A phenylalanine on a loop, flanked by short strands, is the most distinctive residue of this site on a DUF3795 domain-containing protein from Muribaculaceae. The binder is an antibody Fv. Every structure and effect described here is a computed prediction, unverified by experiment.

Target: MEKKDCAAGANCCLECGEPLSGRCDKKFCGDYCRNAYNNRLHVSERRLMEGVNRKLAKNHKVLEKAAGPWSRLSELEKEGFAKSFFTGCRGYGICRTYECYDIRYRIAFGYLMKL

Starting binder: VH: EVQLQQSGPELVQPGASVKISCKTSGYTFTKYFVHWVKQSHGKSLEWIGGIYPGYGFASYKQSFKDKATLTVDKSSSTAYMELNSLTSEDSAVYYCATEPFNYWGQGTLVTVSA VL: DILLTQSPAILSVSPGERVSFSCRASQSIENYLHWFQQRINGSPRLLIEYASDLESGIPSRFSGSGSGTDFTLTINSVESEDIADYYCQQISEDTVTFGSGTKLEIK

Folding the sequences together gives this model.
């Protein structure tokens, strides 16, 4: 089964690659291809968000288990803490306050301090 | 009207220890680091370490880990730095400063006699 | 370790001239660079925070610029009271570092 080439300047379906007729802004040959294309985009977006959420959920569990109000950052990283993943931050340098959902913390001088 | 008032100058013998005080006022002492900075005559500023009075947590530049000890007294809003085993290389002016270095003490001259 | 290199070591200018102080970081520190003034026998005084934010009470002739690795403190029209040493400083999660300083002299 061979795909047809679109002529130079021709408009082609984003899903199946078939040449399109009609308006210059037409993107799909029909509802089947439009729905298939959009479904693949939604899966890709969901996988991206789920990946980030897994990092955040892991961080939250590590922070919940951390003993005392402060811990060595290197030890938390060994348990899977990913320093670059948080739900919010404000401030700068050693004054920066991070949020991982309901947990607030600071990172300074190689330590993490739960607030 | 934040103020940091340091203890007066010290003239000490080699091998002795000295404890410098930094009394703070005009802000919530337990919420901000207090930093300590060394300045030898004609030299740049050198960070020694900082202490977070809320938890008593202190961190040090590696070269000062065996030289300096930082403590606080929350009831008097006072930070302390103890320098041990003094040599002539420890002769300097020592400053305390608030996080983020916007308020400084007046400095404490430490002179280690030969 | 982040190294801050200030140049030149000494600036000598006439009153009313514009002067600029250079600070270069050995790696990117975004805008987390601060500038201090220290007059003879005085404590350091914060002039600029976060590369360009003028501290309250500092004359408007002082300004700061730069990001990443290259930073500049500028005095538009130098006054005699500006005779001092000038330091840049970075604050990271791991360290606090000061530059070597630049001395400002008035001819």
């Amino acid at each position: 089964m061979e795909k047809k080439d679109c002529a130079a300047g021709a408009n082609c379906c984003l899903e199946c690659g078939e040449p399109l007729s009609g308006r210059c802004d037409k993107k799909f040959c029909g509802d089947y291809c439009r729905n298939a294309y959009n479904n693949r985009l939604h899966v890709s977006e969901r996988r991206l968000m789920e990946g980030v959420n897994r990092k955040l959920a892991k961080n939250h569990k590590v922070l919940e288990k951390a003993a005392g109000p402060w811990s060595r950052l290197s030890e938390l990283e060994k348990e899977g803490f990913a320093k670059s993943f948080f739900t919010g931050c404000r401030g700068y340098g050693i004054c920066r306050t991070y949020e991982c959902y309901d947990i607030r913390y600071r990172i300074a001088f190689g330590y993490l301090m739960k607030l | 009207e934040v103020q940091l008032q340091q203890s007066g100058p010290e003239l000490v013998q080699p091998g002795a220890s000295v404890k410098i005080s930094c009394k703070t006022s005009g802000y919530t002492f337990t919420k901000y680091f207090v930093h300590w900075v060394k300045q030898s005559h004609g030299k740049s500023l050198e960070w020694i370490g900082g202490i977070y009075p809320g938890y008593g947590f202190a961190s040090y530049k590696q070269s000062f880990k065996d030289k300096a000890t930082l403590t606080v007294d929350k009831s008097s809003s006072t930070a302390y730095m103890e320098l041990n085993s003094l040599t002539s290389e420890d002769s300097a002016v020592y400053y305390c400063a608030t996080e983020p270095f916007n308020y400084w003490g007046q400095g404490t001259l430490v002179t280690v006699s030969a | 370790d982040i190294l801050l290199t200030q140049s030149p070591a000494i600036l000598s200018v006439s009153p009313g001239e514009r002067v600029s102080f250079s600070c270069r970081a050995s790696q990117s520190i975004e805008n987390y660079l601060h500038w201090f003034q220290q007059r003879i026998n005085g404590s350091p005084r914060l002039l600029i925070e976060y590369a360009s934010d003028l501290e309250s009470g500092i004359p408007s002739r002082f300004s700061g610029s730069g990001s990443g690795t290259d930073f500049t403190l500028t005095i538009n029209s130098v006054e005699s009271e500006d005779i001092a040493d000038y330091y840049c400083q970075q604050i990271s999660e791991d360290t606090v570092t000061f530059g070597s300083g630049t001395k400002l002299e008035i001819k």

H: and L: mark heavy- and light-chain residues, and target residues have no prefix. Numbering is sequential along each chain. The parent sequence is the best design so far, initially the starting binder, which has no reliable modelled pose.

## Mutant 1

Problem: Does H:E99W, in CDR-H3, impair predicted binding? The glutamate has no established contacts.

Solution: Yes, predicted binding is impaired. This mutant also lacks a reliable pose, so contacts cannot explain why.

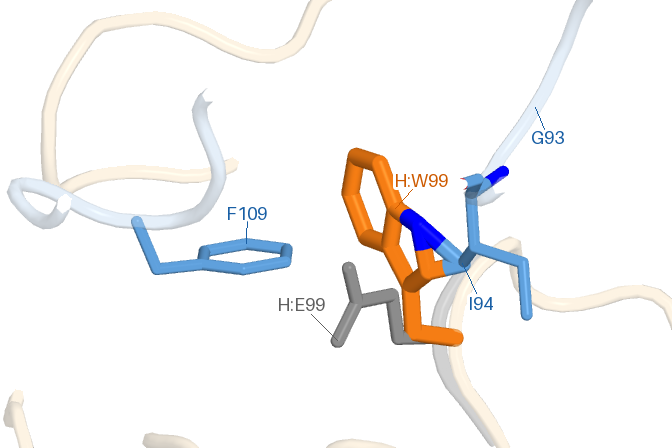
H:E99W near G93, I94 and F109, with the old binder laid onto the new pose (old side chain gray, new orange, target residues blue). Each close-up shows one of several predicted models, with close polar atoms joined by dashes; a bond that most other predictions lack is treated as absent in the text.

## Mutant 2

Problem: H:E99Y is paired with L:D94M in CDR-L3, removing two acids with no known partners. Is the mutant predicted to bind more strongly or more weakly than the parent sequence?

Solution: More weakly. No dependable pose emerges, and the two effects cannot be separated.

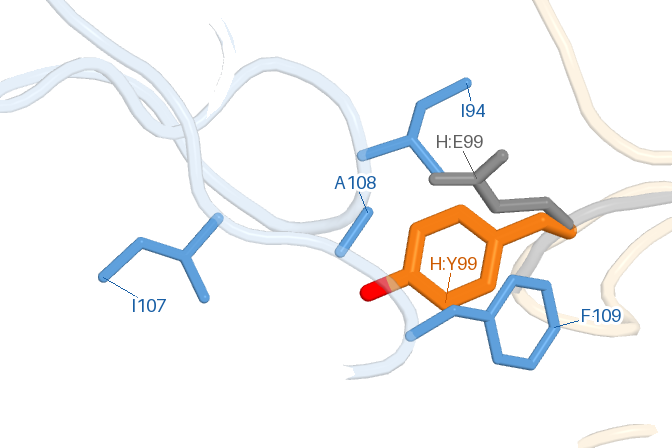
H:E99Y near I94, I107, A108 and F109, with the old binder laid onto the new pose.

## Mutant 3

Problem: H:F33S replaces a CDR-H1 ring, its contacts unknown, with a small polar group. Is predicted binding tighter or looser?

Solution: Looser. Losing hydrophobic surface may hurt, but the pose remains too uncertain to tell.

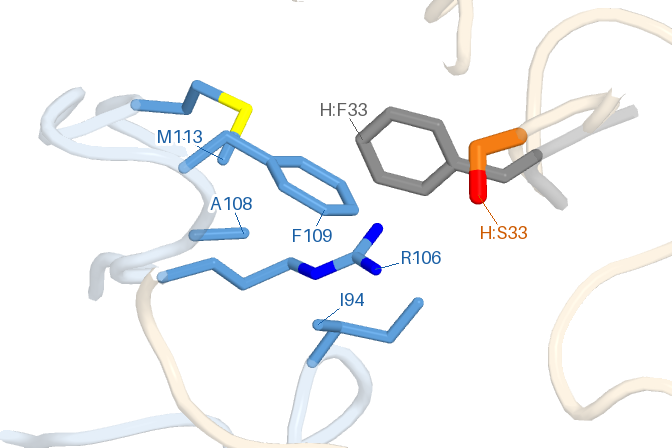
H:F33S with I94, R106, A108, F109 and M113.

## Mutant 4

Problem: L:E93K reverses a charge in CDR-L3, again without known contacts. Does it impair modelled binding?

Solution: Yes. The model still cannot place the antibody reliably and offers no structural reason.

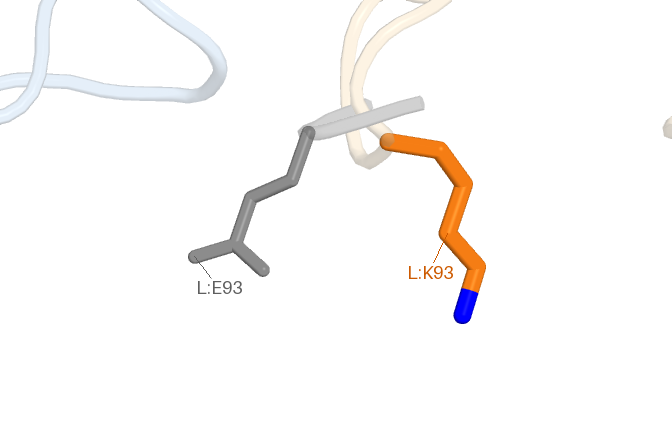
L:E93K, with the old binder laid onto the new pose and no target residue close enough to draw.

## Mutant 5

Problem: H:F57L in CDR-H2 and L:I91V in CDR-L3 shrink two hydrophobic residues with no assigned partners. Is this a stronger or weaker predicted binder?

Solution: Far stronger, and a clear pose appears. H:L57 rests against W70, Y111 and M113, while L:V91 meets I94. Smaller side chains may let these hydrophobic surfaces fit together, though neither mutation can be credited alone. Both enter the parent sequence.

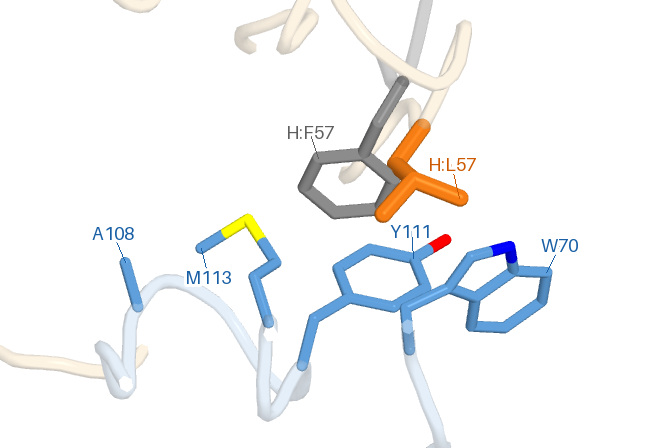
H:F57L with W70, A108, Y111 and M113.

## Mutant 6

Problem: H:F33 lies against A108, F109 and M113. L:E93 forms a salt bridge with K83, touches I94 and shares a backbone hydrogen bond with F109. Is predicted binding tighter or looser after H:F33W and L:E93Q?

Solution: Tighter, and both are kept. H:W33 retains the old contacts and adds Y111. L:Q93 keeps the backbone bond but exchanges K83 and I94 for a hydrogen bond to Y98 and packing against I107.

Elsewhere, H:Y55 loses a hydrogen bond to the K114 backbone, H:E99 leaves C95, and L:Y50 leaves G93. The broader ring, the neutral amide or both presumably outweigh these losses.

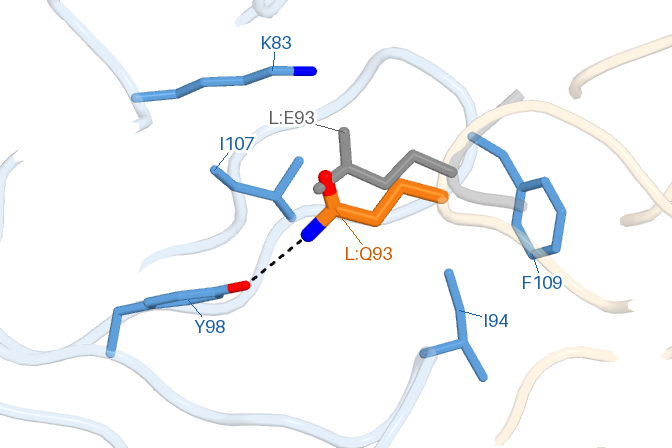
L:E93Q with K83, I94, Y98, I107 and F109.

## Mutant 7

Problem: H:H35 and H:S59 both touch F109, and the serine hydrogen-bonds to its backbone. Do H:H35P and H:S59E together impair predicted binding?

Solution: Yes, severely, and the pose becomes unreliable. Proline may distort the strand supporting F109, or glutamate may be too long and charged to replace serine.

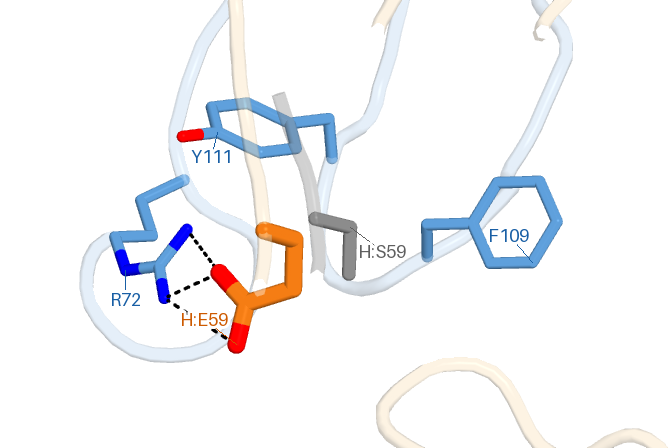
H:S59E with R72, F109 and Y111.

## Mutant 8

Problem: H:L57 contacts W70, Y111 and M113, while L:Q93 engages Y98, I107 and F109. Do H:L57Q and L:Q93Y make a stronger or weaker predicted binder?

Solution: Much weaker, with no trustworthy pose. Glutamine may be too polar for the hydrophobic patch, and tyrosine may crowd the space the amide fills. Either could be responsible.

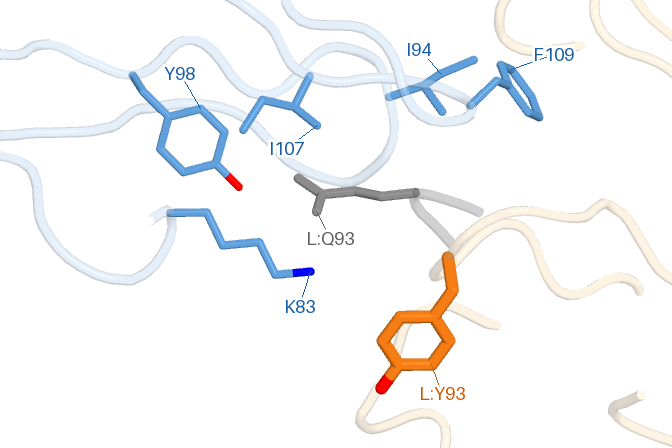
L:Q93Y with K83, I94, Y98, I107 and F109.

## Mutant 9

Problem: H:Y52 leans on M113, beside H:L57 on W70, Y111 and M113. Is modelled binding tighter or looser after H:Y52I and H:L57F?

Solution: Far looser, and the pose is no longer secure. The starting binder also has H:F57 and no reliable pose, suggesting that the ring fits poorly, although losing H:Y52 could matter too.

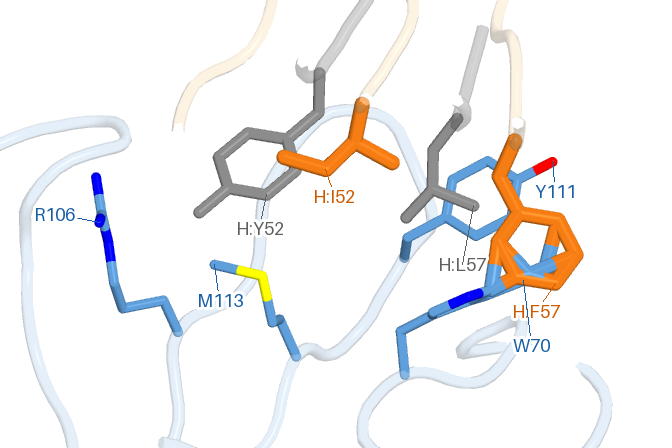
H:L57F and H:Y52I with W70, R106, Y111 and M113.

## Mutant 10

Problem: H:S59 touches F109 and bonds to its backbone. L:Y32, in CDR-L1, covers G93 and hydrogen-bonds to R96. Do H:S59I and L:Y32R impair predicted binding?

Solution: Yes, greatly, leaving no dependable pose. Isoleucine cannot supply the serine's hydroxyl, and arginine may repel R96. Both H:S59 replacements are bulkier, hinting at limited room, but neither is tested alone.

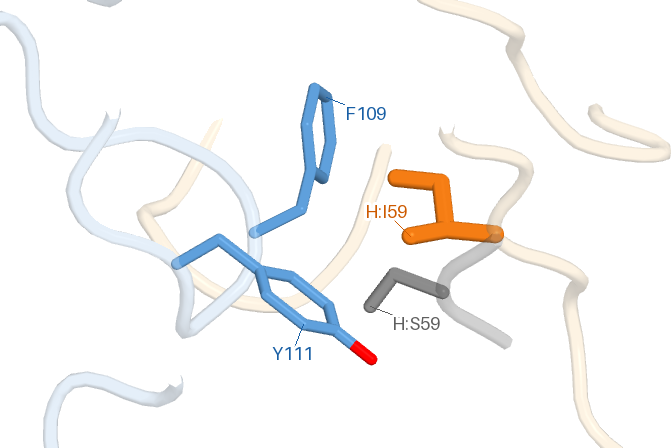
H:S59I with F109 and Y111.

## Mutant 11

Problem: H:Y55, in CDR-H2, lies across P69, W70 and M113. Is H:Y55R a stronger or weaker predicted binder?

Solution: Far weaker, without a reliable pose. A flexible, charged side chain probably substitutes poorly for a flat ring against proline and tryptophan.

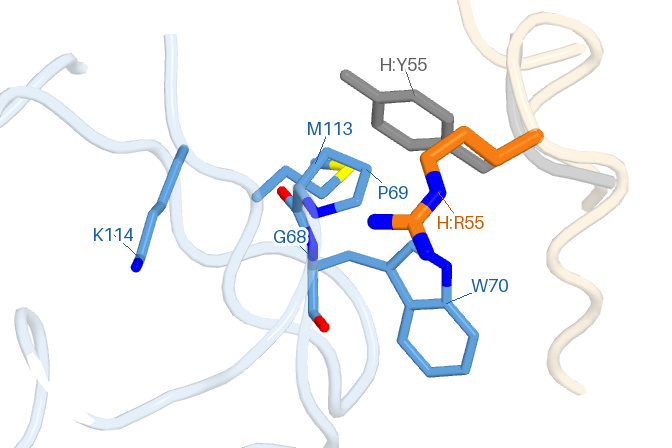
H:Y55R near G68, P69, W70, M113 and K114, with the mutant laid onto the parent's pose.

## Mutant 12

Problem: H:K31 only grazes R106, while H:L57 contacts W70, Y111 and M113. Is predicted binding tighter or looser after H:K31D and H:L57V?

Solution: Neither, really, so the parent sequence stays. H:D31 finds no steady partner, and H:V57 keeps W70 and Y111 but loses M113. A smaller aliphatic residue seems tolerable here, unless the two effects cancel.

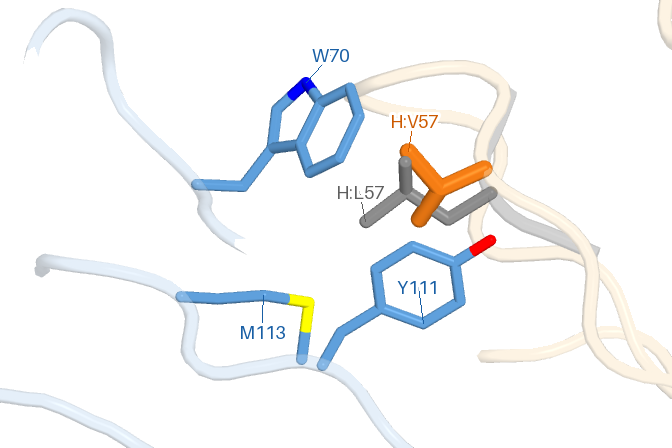
H:L57V with W70, Y111 and M113.

## Mutant 13

Problem: H:E99 now forms a salt bridge with R106. Does H:E99Y alone impair predicted binding?

Solution: Yes, sharply, and the pose becomes uncertain. Tyrosine removes the charge pairing and adds bulk. Either cost would also fit the aromatic replacements in mutants 1 and 2.

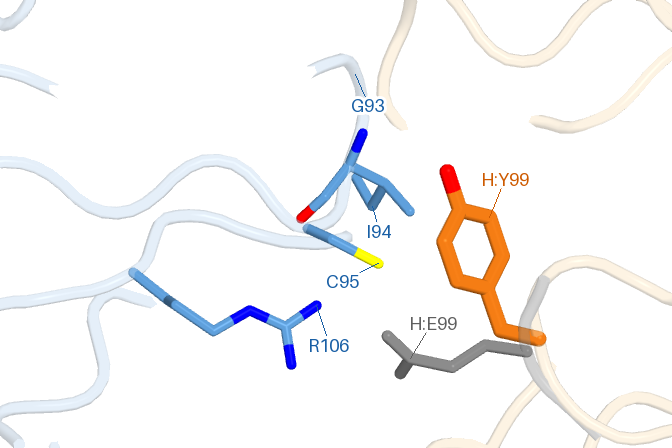
H:E99Y near G93, I94, C95 and R106, with the mutant laid onto the parent's pose.

## Mutant 14

Problem: L:Y32 contacts G93 and hydrogen-bonds to R96. Is L:Y32S a stronger or weaker predicted binder?

Solution: Stronger, and it becomes the parent sequence. Serine merely brushes G93, but L:Q93 gains hydrogen bonds to K83 and, backbone to backbone, G110. Removing bulk may let CDR-L3 settle better, room that the arginine of mutant 10 would not provide.

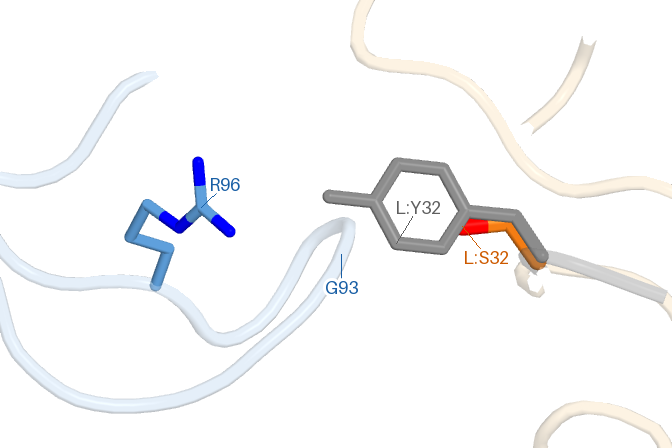
L:Y32S with G93 and R96.

## Mutant 15

Problem: In this parent sequence, H:Y55 rests on P69 and W70. Is predicted binding tighter or looser after H:Y55I?

Solution: Much looser. Isoleucine keeps W70 but loses P69, and L:Q93 loses a contact with I94. H:E99 gains I94 and C95, and L:Y50 bonds to the G93 backbone, without compensating. Together with H:Y55R, this suggests that the tyrosine's ring matters beyond simple hydrophobicity.

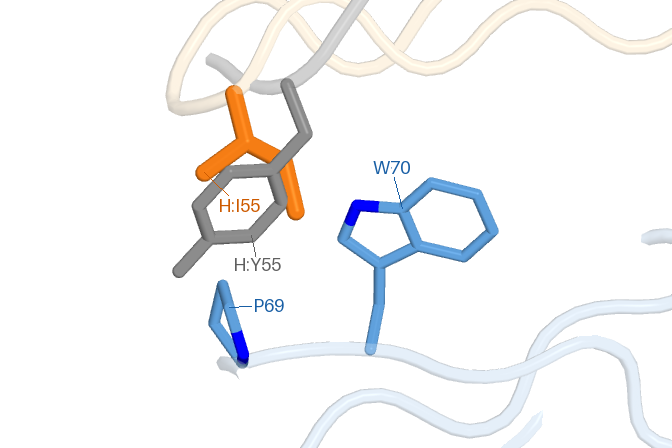
H:Y55I with P69 and W70.

## Mutant 16

Problem: H:P100, in CDR-H3, has no lasting target contact. Does H:P100L impair predicted binding?

Solution: No, it improves predicted binding and is kept. Leucine only skims C95, but H:E99 now packs against I94. L:Q93 gains a hydrogen bond to the G93 backbone while losing those to K83 and G110, and L:Y50 loses one to the Y92 backbone. Releasing proline's constraint may help the loop adjust, though these mixed changes give no clear explanation.

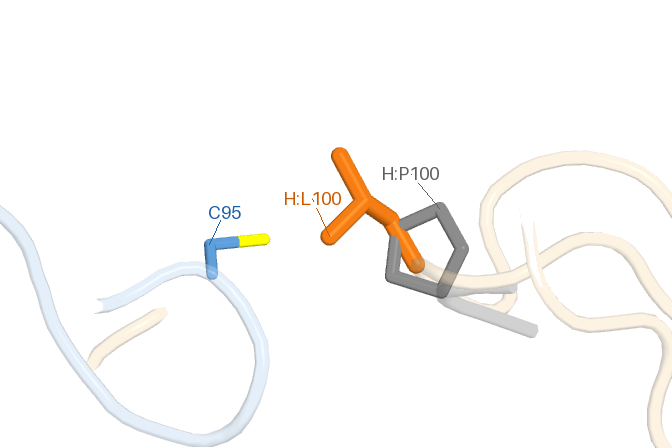
H:P100L with C95.

## What the target wants

Mutant 16 is the best design overall, with a confidently modelled interface and far better predicted binding than the start. It carries H:F33W, H:F57L, H:P100L, L:Y32S, L:I91V and L:E93Q.

Final binder: VH: EVQLQQSGPELVQPGASVKISCKTSGYTFTKYWVHWVKQSHGKSLEWIGGIYPGYGLASYKQSFKDKATLTVDKSSSTAYMELNSLTSEDSAVYYCATELFNYWGQGTLVTVSA VL: DILLTQSPAILSVSPGERVSFSCRASQSIENSLHWFQQRINGSPRLLIEYASDLESGIPSRFSGSGSGTDFTLTINSVESEDIADYYCQQVSQDTVTFGSGTKLEIK

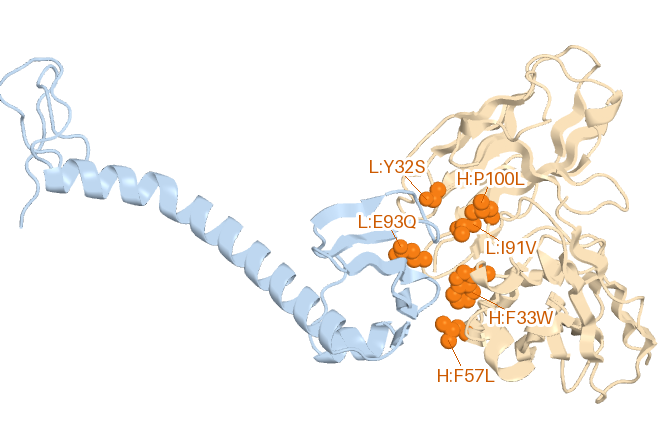
The final complex, with the target pale blue, the binder pale orange and mutated side chains as orange spheres.

The predictions favor enclosing F109 with H:W33, H:H35, H:W47 and L:V96, while the small hydroxyl side chain of H:S59 and the backbone of L:Q93 bond to its backbone. On the patch formed by P69, W70, Y111 and M113, they favor tyrosine at H:55 and leucine or valine at H:57, supported by H:Y52 and a hydrogen bond from the H:A58 backbone to Y111.

Across the rest of the site, the preferred design has an acid at H:99 for R106, a compact hydrophobic residue at L:91 for I94, and an amide at L:93 for Y98, with L:Y50 against Y92. Serine at L:32 and leucine at H:100 seem to help indirectly.

The predictions argue against aromatics at H:99 and against arginine or isoleucine at H:55. With less certainty, because these mutations come in pairs, they also discourage larger residues at H:59, proline at H:35, isoleucine at H:52, phenylalanine or glutamine at H:57, arginine at L:32 and tyrosine at L:93.